Side-chain substitutions in a minibinder against a Dialister four-helix bundle protein

The starting design was an 83-residue minibinder modelled with two of its helices lying against a four-helix bundle protein from Dialister, whose sequence here may represent a single domain. Nothing was measured in the laboratory: all structures and effects on binding are computed predictions.

Target sequence: MKSYKNMLVWQEARALKQDVYDLTYRFPKSELYAMTSQLRRAATSIGLNIAEGAGRGTVRDYIHFLYNARGSCYEVETALLYSVDLHYITEKDLVPILRKNAKVSWLINKLIDGLEQKMNSEDKMKITCDEIEIYDGNG

Starting binder sequence: SSSRRRRERALFEEFKREALEFVDDADRRGDEGAREAQAEIDSGGGSSSSRLILEAYRIMRDAARAHRPLLLRHFARVDRELA

Here is the predicted structure of the unmutated complex.
């Protein structure tokens, strides 16, 4: 099924991962198995979790993987800031990729919020029906 | 200076354009995705996963549509500050 690949959140996550790979190519070789590896893993994890959540059959499972994707966005943000602190990249290099990460995070948050509202409405309806049956014990 | 003020205006206009394009893109992709997912379901191809994807597209479309006026109000405020 290809439908999740057309979602902007997935497309932006894919583009962000590519930006991270391109940027980290400039990192010192001494970081290959440290900062470079960690940053690339975090960026890749965003898209992987979005795809896995989309493949699940329940709202609850989908939300779980979206929270994981959001956590990876925070990892990317933090590691990018560290990369500026360490002088591997400049603030000029940082701004566009940090903006893209923020766009991905925004999309993930909106998706989580909407799915949670849907799940809570369904739970509220179910509880109300159960309460009516119990409470409506007419003799 | 007028040169610095002109550059600040240019950067703001670029940011405004980018933000609106992003939101409009999210709206368009959400709407198109929702229509395609609904058509697949209507043709008898629906599953719990298919309906979840439909809902995800609708959420993204609706969130983009709700966010756009908030962006416009924010941009109007910044426009006044830069004037």
């Amino acid at each position: 099924m290809k439908s999740y690949k057309n979602m902007l959140v997935w497309q932006e996550a894919r583009a962000l991962k590519q930006d991270v790979y391109d940027l980290t190519y400039r990192f010192p070789k001494s970081e290959l198995y440290a900062m470079t590896s960690q940053l690339r893993r975090a960026a890749t994890s965003i898209g992987l979790n979005i795809a896995e959540g989309a493949g699940r059959g329940t709202v609850r499972d989908y939300i779980h993987f979206l929270y994981n994707a959001r956590g990876s966005c925070y990892e990317v943000e933090t590691a990018l800031l560290y990369s500026v602190d360490l002088h591997y990249i400049t603030e000029k290099d940082l701004v566009p990729i940090l903006r893209k990460n923020a766009k991905v995070s925004w999309l993930i948050n909106k998706l989580i919020d909407g799915l949670e509202q849907k799940m809570n409405s369904e739970d509220k309806m179910k509880i109300t029906c159960d309460e009516i049956e119990i409470y409506d014990g007419n003799g | 200076s007028s040169s610095r003020r002109r550059r600040e205006r240019a950067l703001f206009e670029e940011f405004k354009r980018e933000a609106l394009e992003f939101v409009d893109d999210a709206d368009r992709r959400g709407d198109e995705g929702a229509r395609e997912a609904q058509a697949e379901i209507d043709s008898g191809g629906g599953s719990s996963s298919s309906r979840l994807i439909l809902e995800a597209y609708r959420i993204m479309r609706d969130a983009a549509r709700a966010h756009r006026p908030l962006l416009l109000r924010h941009f109007a405020r910044v426009d006044r500050e830069l004037a």

On the binder's first helix, E18 formed a salt bridge with target R99, F22 lay against target L8, K103, W106 and L107, and R29 also reached L8. On its second helix, L52 covered target G57, T58, V59 and Y62, while I53, A56 and Y57 met the target's N-terminal segment along with A54 and Y62. Binder E55, I59, M60, A63 and H67 followed the target helix running from W106 to K118.

Each step below was compared with the template, meaning the best design up to that point. Substitutions always refer to the binder.

The first step, A83S, was expected to enhance affinity. This residue, in a loop at the binder's C-terminus, had no lasting contact with the target as either alanine or serine. A small polar side chain suits an exposed chain end, but the contacts did not explain the gain. S83 became part of the template.

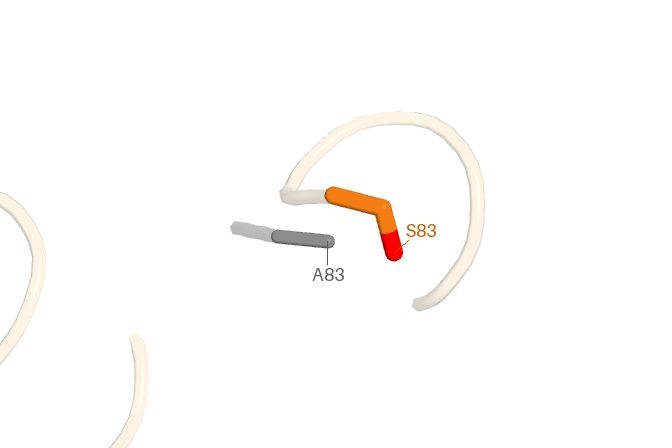
The A83S site, with no target residue near enough to draw; close-ups show the old side chain in gray, the new one in orange and target residues in blue. Throughout, dashed lines are the polar contacts of just the one model drawn; a bond that most other predictions lack is treated as absent in the text.

E36F, on the first helix, made the design less likely to bind, by the model. The glutamate had only grazed target N6. Phenylalanine reached target M1 instead, while binder S49 lost a hydrogen bond to the backbone of target A54. A contact with a chain terminus, which is often mobile, may have been poor compensation. The template kept E36.

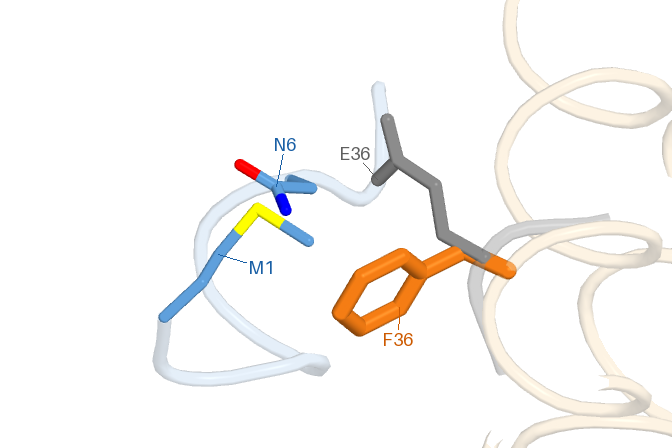
E36F shown with target M1 and N6.

With I59A, on the second helix, predicted affinity fell sharply. Isoleucine had rested against target L111, G114 and L115, and without it the model could not place the binder reliably. Glycine leaves a hollow on a helix surface, and the branched side chain probably filled this one while touching the flanking leucines. I59 was retained.

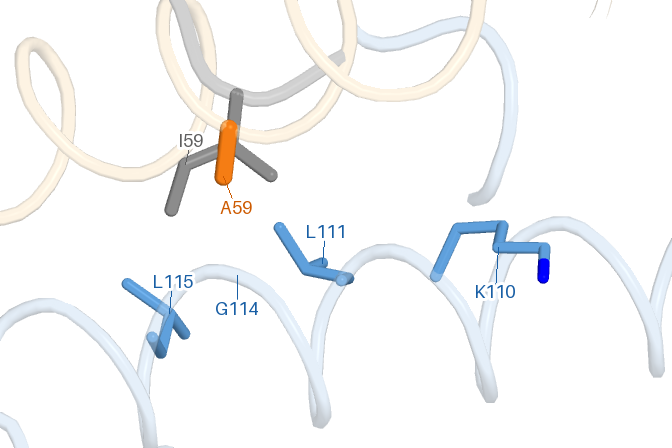
I59A shown with target K110, L111, G114 and L115.

The substitution L52H was expected to reduce affinity. Histidine met the same target residues as leucine had, G57, T58, V59 and Y62, and binder S49 gained a contact with target G55. The contacts alone thus did not account for the decline, although a polar imidazole may suit the valine and tyrosine surface less well than leucine does. The template was unchanged.

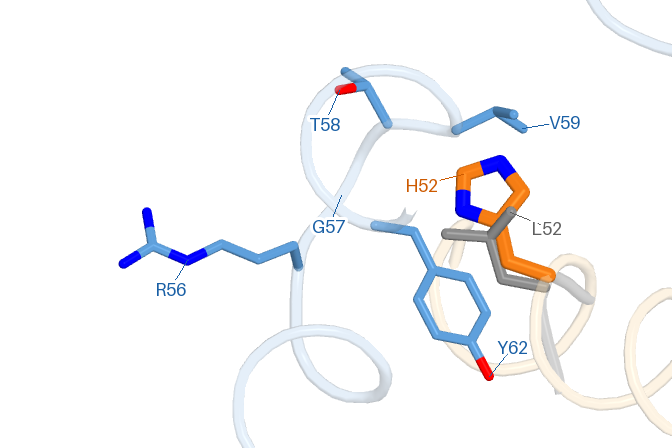
L52H shown with target R56, G57, T58, V59 and Y62.

The next step combined D25S and A26V on the first helix, and the model judged the result more likely to bind. Position 25 only brushed target L8, before and after. Alanine 26 had likewise just reached L8, whereas valine settled against both L8 and L107. Binder F22 and R29 gave up their contacts with L8, and R29 gained a hydrogen bond to the backbone of target N6. Valine plausibly filled a nonpolar gap between the leucines, but this step could not separate the two substitutions. Both were carried forward.

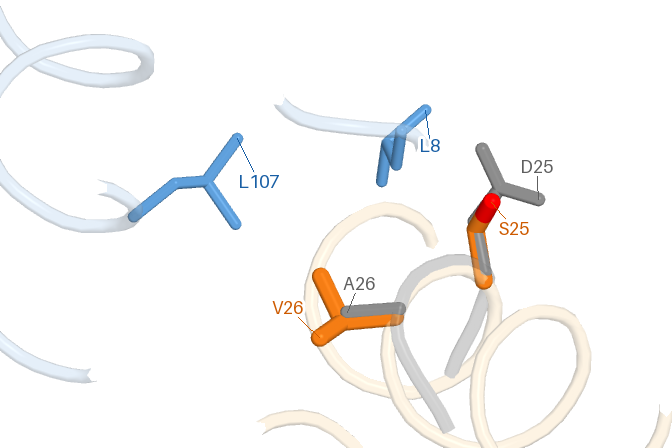
D25S and A26V shown with target L8 and L107.

L52E lowered the expected affinity. Leucine in the new template lay against target V59 and Y62, but glutamate left both and touched G57. The hydrogen bond from binder R29 to target N6 also disappeared, as did the contact between binder I53 and target A54. A carboxylate is costly to remove from water, which may explain why it did not take leucine's place. L52 stayed.

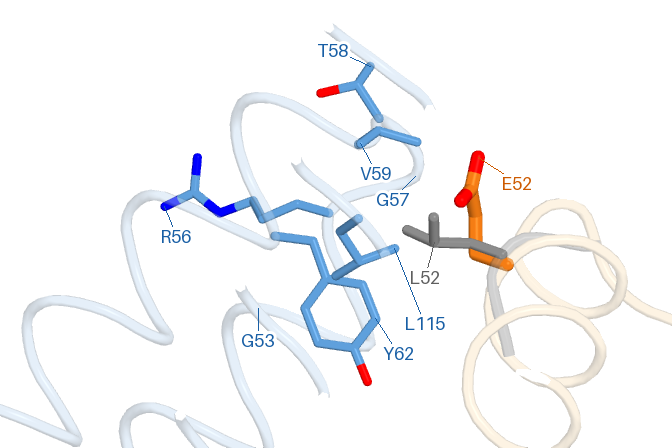
L52E shown with target G53, R56, G57, T58, V59, Y62 and L115.

For Y57I, on the second helix, predicted affinity was about the same. Isoleucine preserved the contacts with target N6 and M7 but could not make tyrosine's hydrogen bond to the backbone of target S3. Binder R29 exchanged its hydrogen bond to N6 for a contact with target L8 and a salt bridge with target E12. Binder E40 reached S3, while binder A56 lost target M7 and Y62. These gains and losses may have cancelled, and the template kept Y57.

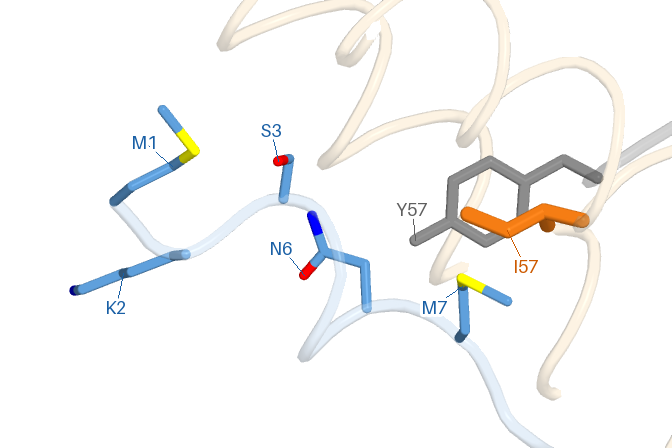
Y57I shown with target M1, K2, S3, N6 and M7.

S48T, also on the second helix, left the design about as likely to bind, by the model. Threonine, with its extra methyl group, turned a glancing contact with target G57 into a fuller one. So small an addition at the rim of the interface apparently mattered little, and it was not adopted.

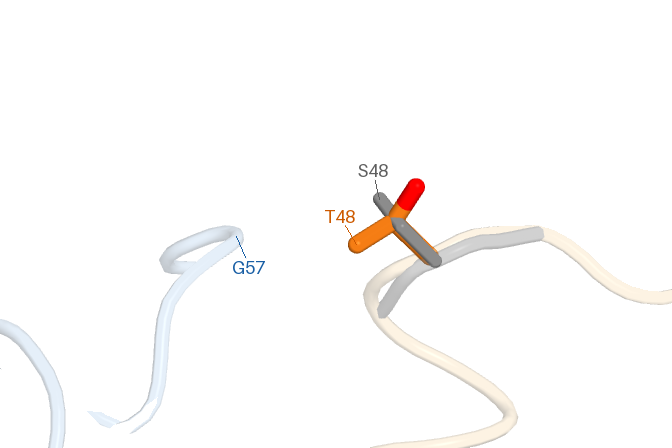
S48T shown with target G57.

F22K was expected to reduce affinity greatly. The phenylalanine had lain against target W106, L107 and K103, and the lysine variant had no dependable modelled position on the target. The substitution removed an aromatic ring from a largely nonpolar patch and put a positive charge near K103, either of which could have been harmful. F22 remained.

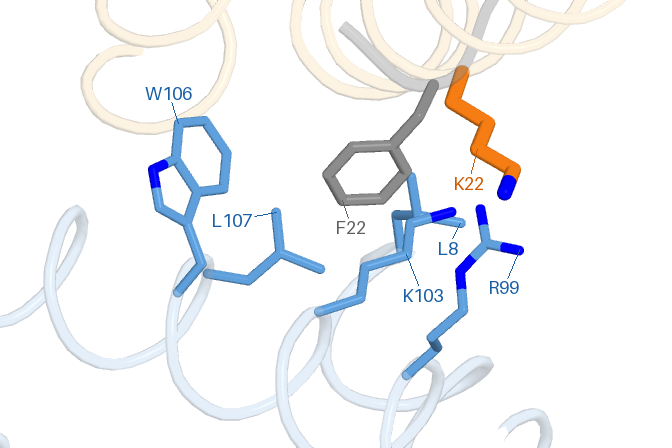
F22K shown with target L8, R99, K103, W106 and L107.

After I53F, on the second helix, the design was more likely to bind, according to the model. Isoleucine in the template had contacted only target A54. Phenylalanine kept that contact and extended to target S3, Y4 and M7, although binder A56 lost touch with target Y62. The larger ring seemed to bridge two parts of the target, with tyrosine and methionine as good partners for an aromatic group. F53 entered the template.

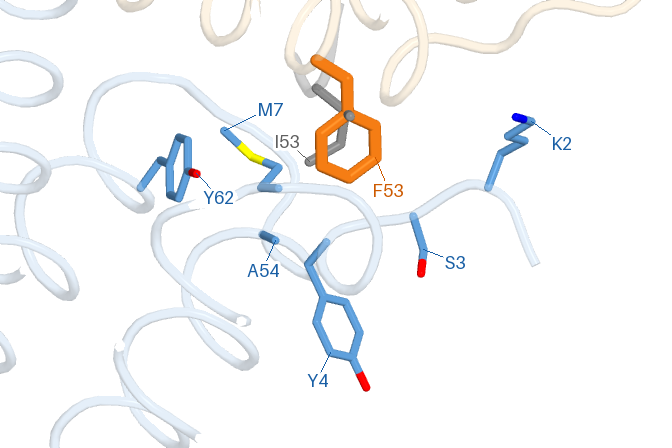
I53F shown with target K2, S3, Y4, M7, A54 and Y62.

F22Y brought a drop in predicted affinity. Although tyrosine differs only by a hydroxyl group, it lost target W106 and L107 and retained just K103. The hydroxyl may have been hard to accommodate there, drawing the ring off the nonpolar surface. The template kept phenylalanine.

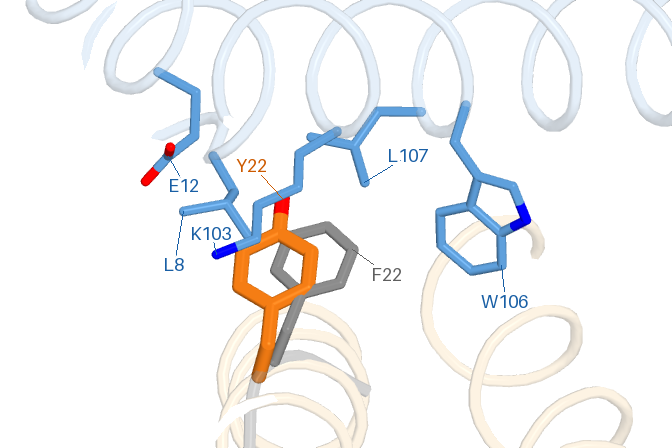
F22Y shown with target L8, E12, K103, W106 and L107.

I59A, now made in the template carrying S25, V26 and F53, was expected to reduce affinity. Alanine still touched target G114 but fell short of L111 and L115, consistent with a need for a longer nonpolar side chain. The penalty was milder than before, perhaps because the intervening substitutions helped hold the binder in place. I59 was again retained.

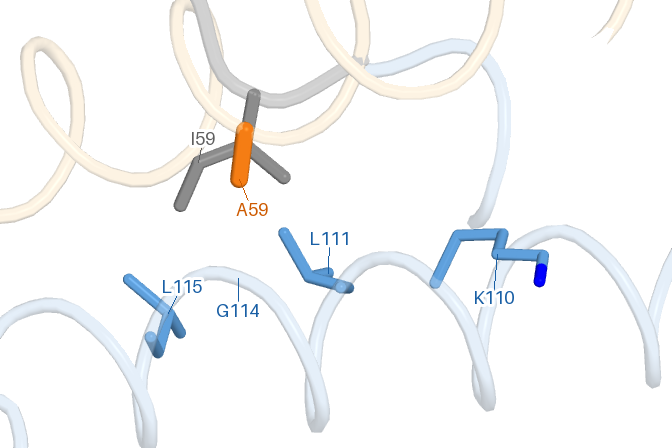
I59A shown with target K110, L111, G114 and L115.

The reversion V26A made binding less likely in the model. Valine had been in contact with target L8, W106 and L107, whereas alanine only skimmed the two leucines, and binder R29 lost its hydrogen bond to target N6. Because S25 was still present, this step isolated a contribution from valine, while leaving that of serine unknown. V26 stayed in the template.

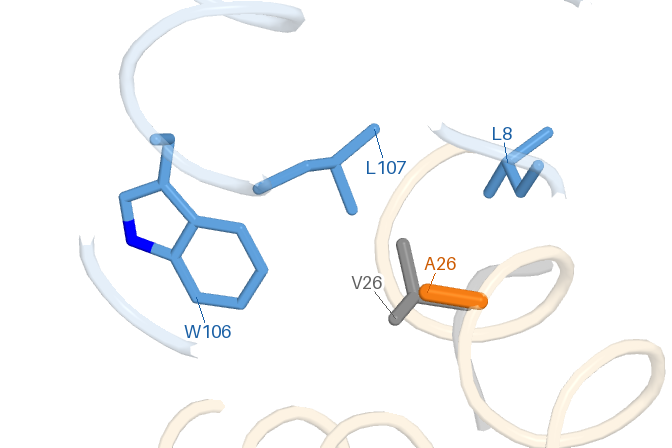
V26A shown with target L8, W106 and L107.

Together, V26S and M60D were expected to cause a large loss of affinity. V26 had covered target L8, W106 and L107, and M60, on the second helix, had lain along target L107, K110 and L111. With both replaced, the model found no trustworthy arrangement of the complex. Polar and charged groups around L107 probably disrupted the nonpolar center of the interface, though the loss could not be assigned to either substitution. Neither was kept.

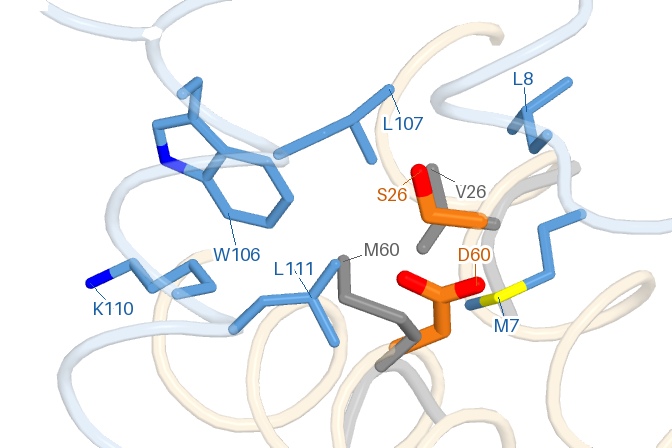
V26S and M60D, with the variant laid onto the template's pose, shown with target M7, L8, W106, L107, K110 and L111.

E55L, on the second helix, produced no appreciable change in expected affinity. Glutamate had rested against target K118, and leucine kept that contact and added target L115. The extra nonpolar contact may have been offset by losing a negative charge near the lysine. The template retained E55.

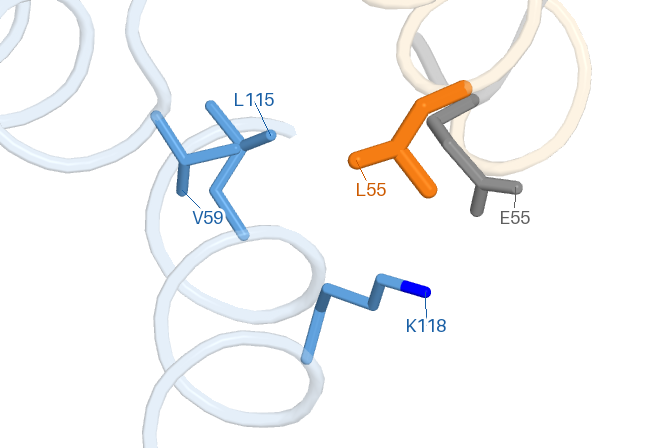
E55L shown with target V59, L115 and K118.

By the model, F22Q made the design far less likely to bind. Glutamine touched target K103 but not W106 or L107, and a new salt bridge between binder E55 and target K118 did not make up the difference. Since glutamine is neutral, charge repulsion could not be the whole explanation at this position. Lysine, tyrosine and glutamine all pointed to a preference for a wholly nonpolar ring, and F22 was kept.

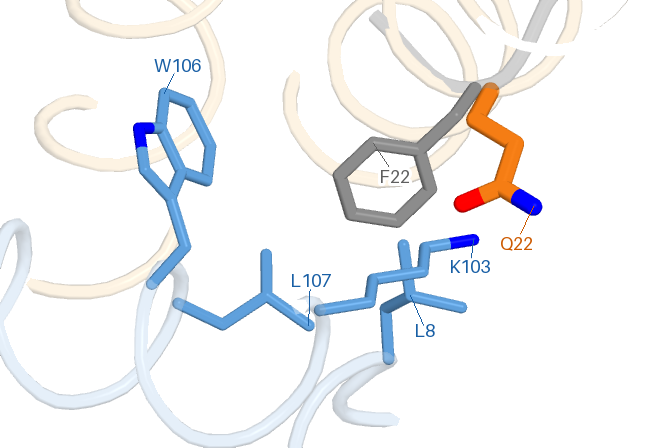
F22Q shown with target L8, K103, W106 and L107.

L52Y was expected to reduce affinity. Where leucine had rested against target V59 and Y62, tyrosine only just reached V59. Histidine, glutamate and tyrosine each introduced a polar group and a different shape, suggesting that this site suited a compact aliphatic side chain. The template kept L52.

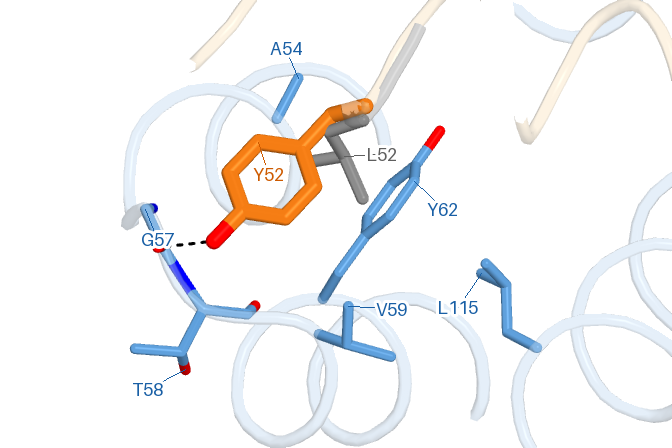
L52Y shown with target A54, G57, T58, V59, Y62 and L115.

The best design overall was therefore the template carrying D25S, A26V, I53F and A83S. It was expected to bind far better than the starting design, and its interface was predicted with confidence.

Final binder sequence: SSSRRRRERALFEEFKREALEFVDSVDRRGDEGAREAQAEIDSGGGSSSSRLFLEAYRIMRDAARAHRPLLLRHFARVDRELS

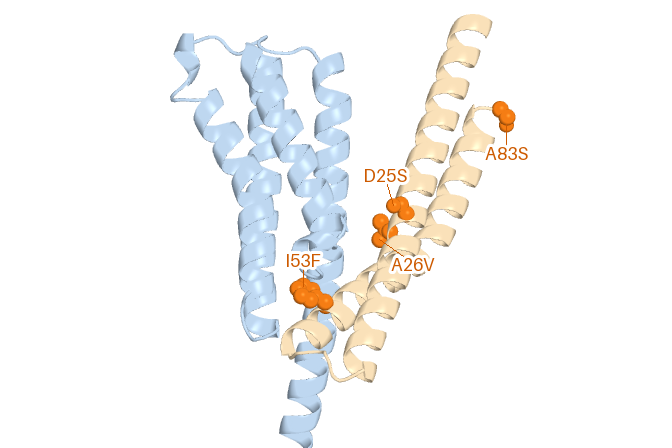
The final complex, with the target in pale blue, the binder in pale orange and side chains that differ from the start as orange spheres.

For this target, the predictions favored nonpolar coverage of the surface around L8, W106, L107, L111 and L115. On the binder's first helix, that meant phenylalanine at 22 and valine rather than alanine at 26. On the second, it meant isoleucine at 59 over target G114, with methionine at 60 alongside, although M60 was never changed alone. Leucine at 52 suited target V59 and Y62, and an aromatic ring at 53 linked target Y4 and M7 with A54.

Around this core, binder E18 paired with target R99, and binder R29 hydrogen-bonded to target Q11 and the backbone of N6, though neither binder residue was tested. Positions 48, 55 and 57 tolerated the substitutions tried without a predicted gain. The predictions argued against polar or charged groups at 22 and 52, polar replacement of 26 and 60 together, shortening 26 or 59 to alanine, and phenylalanine at 36 near the target's N-terminus.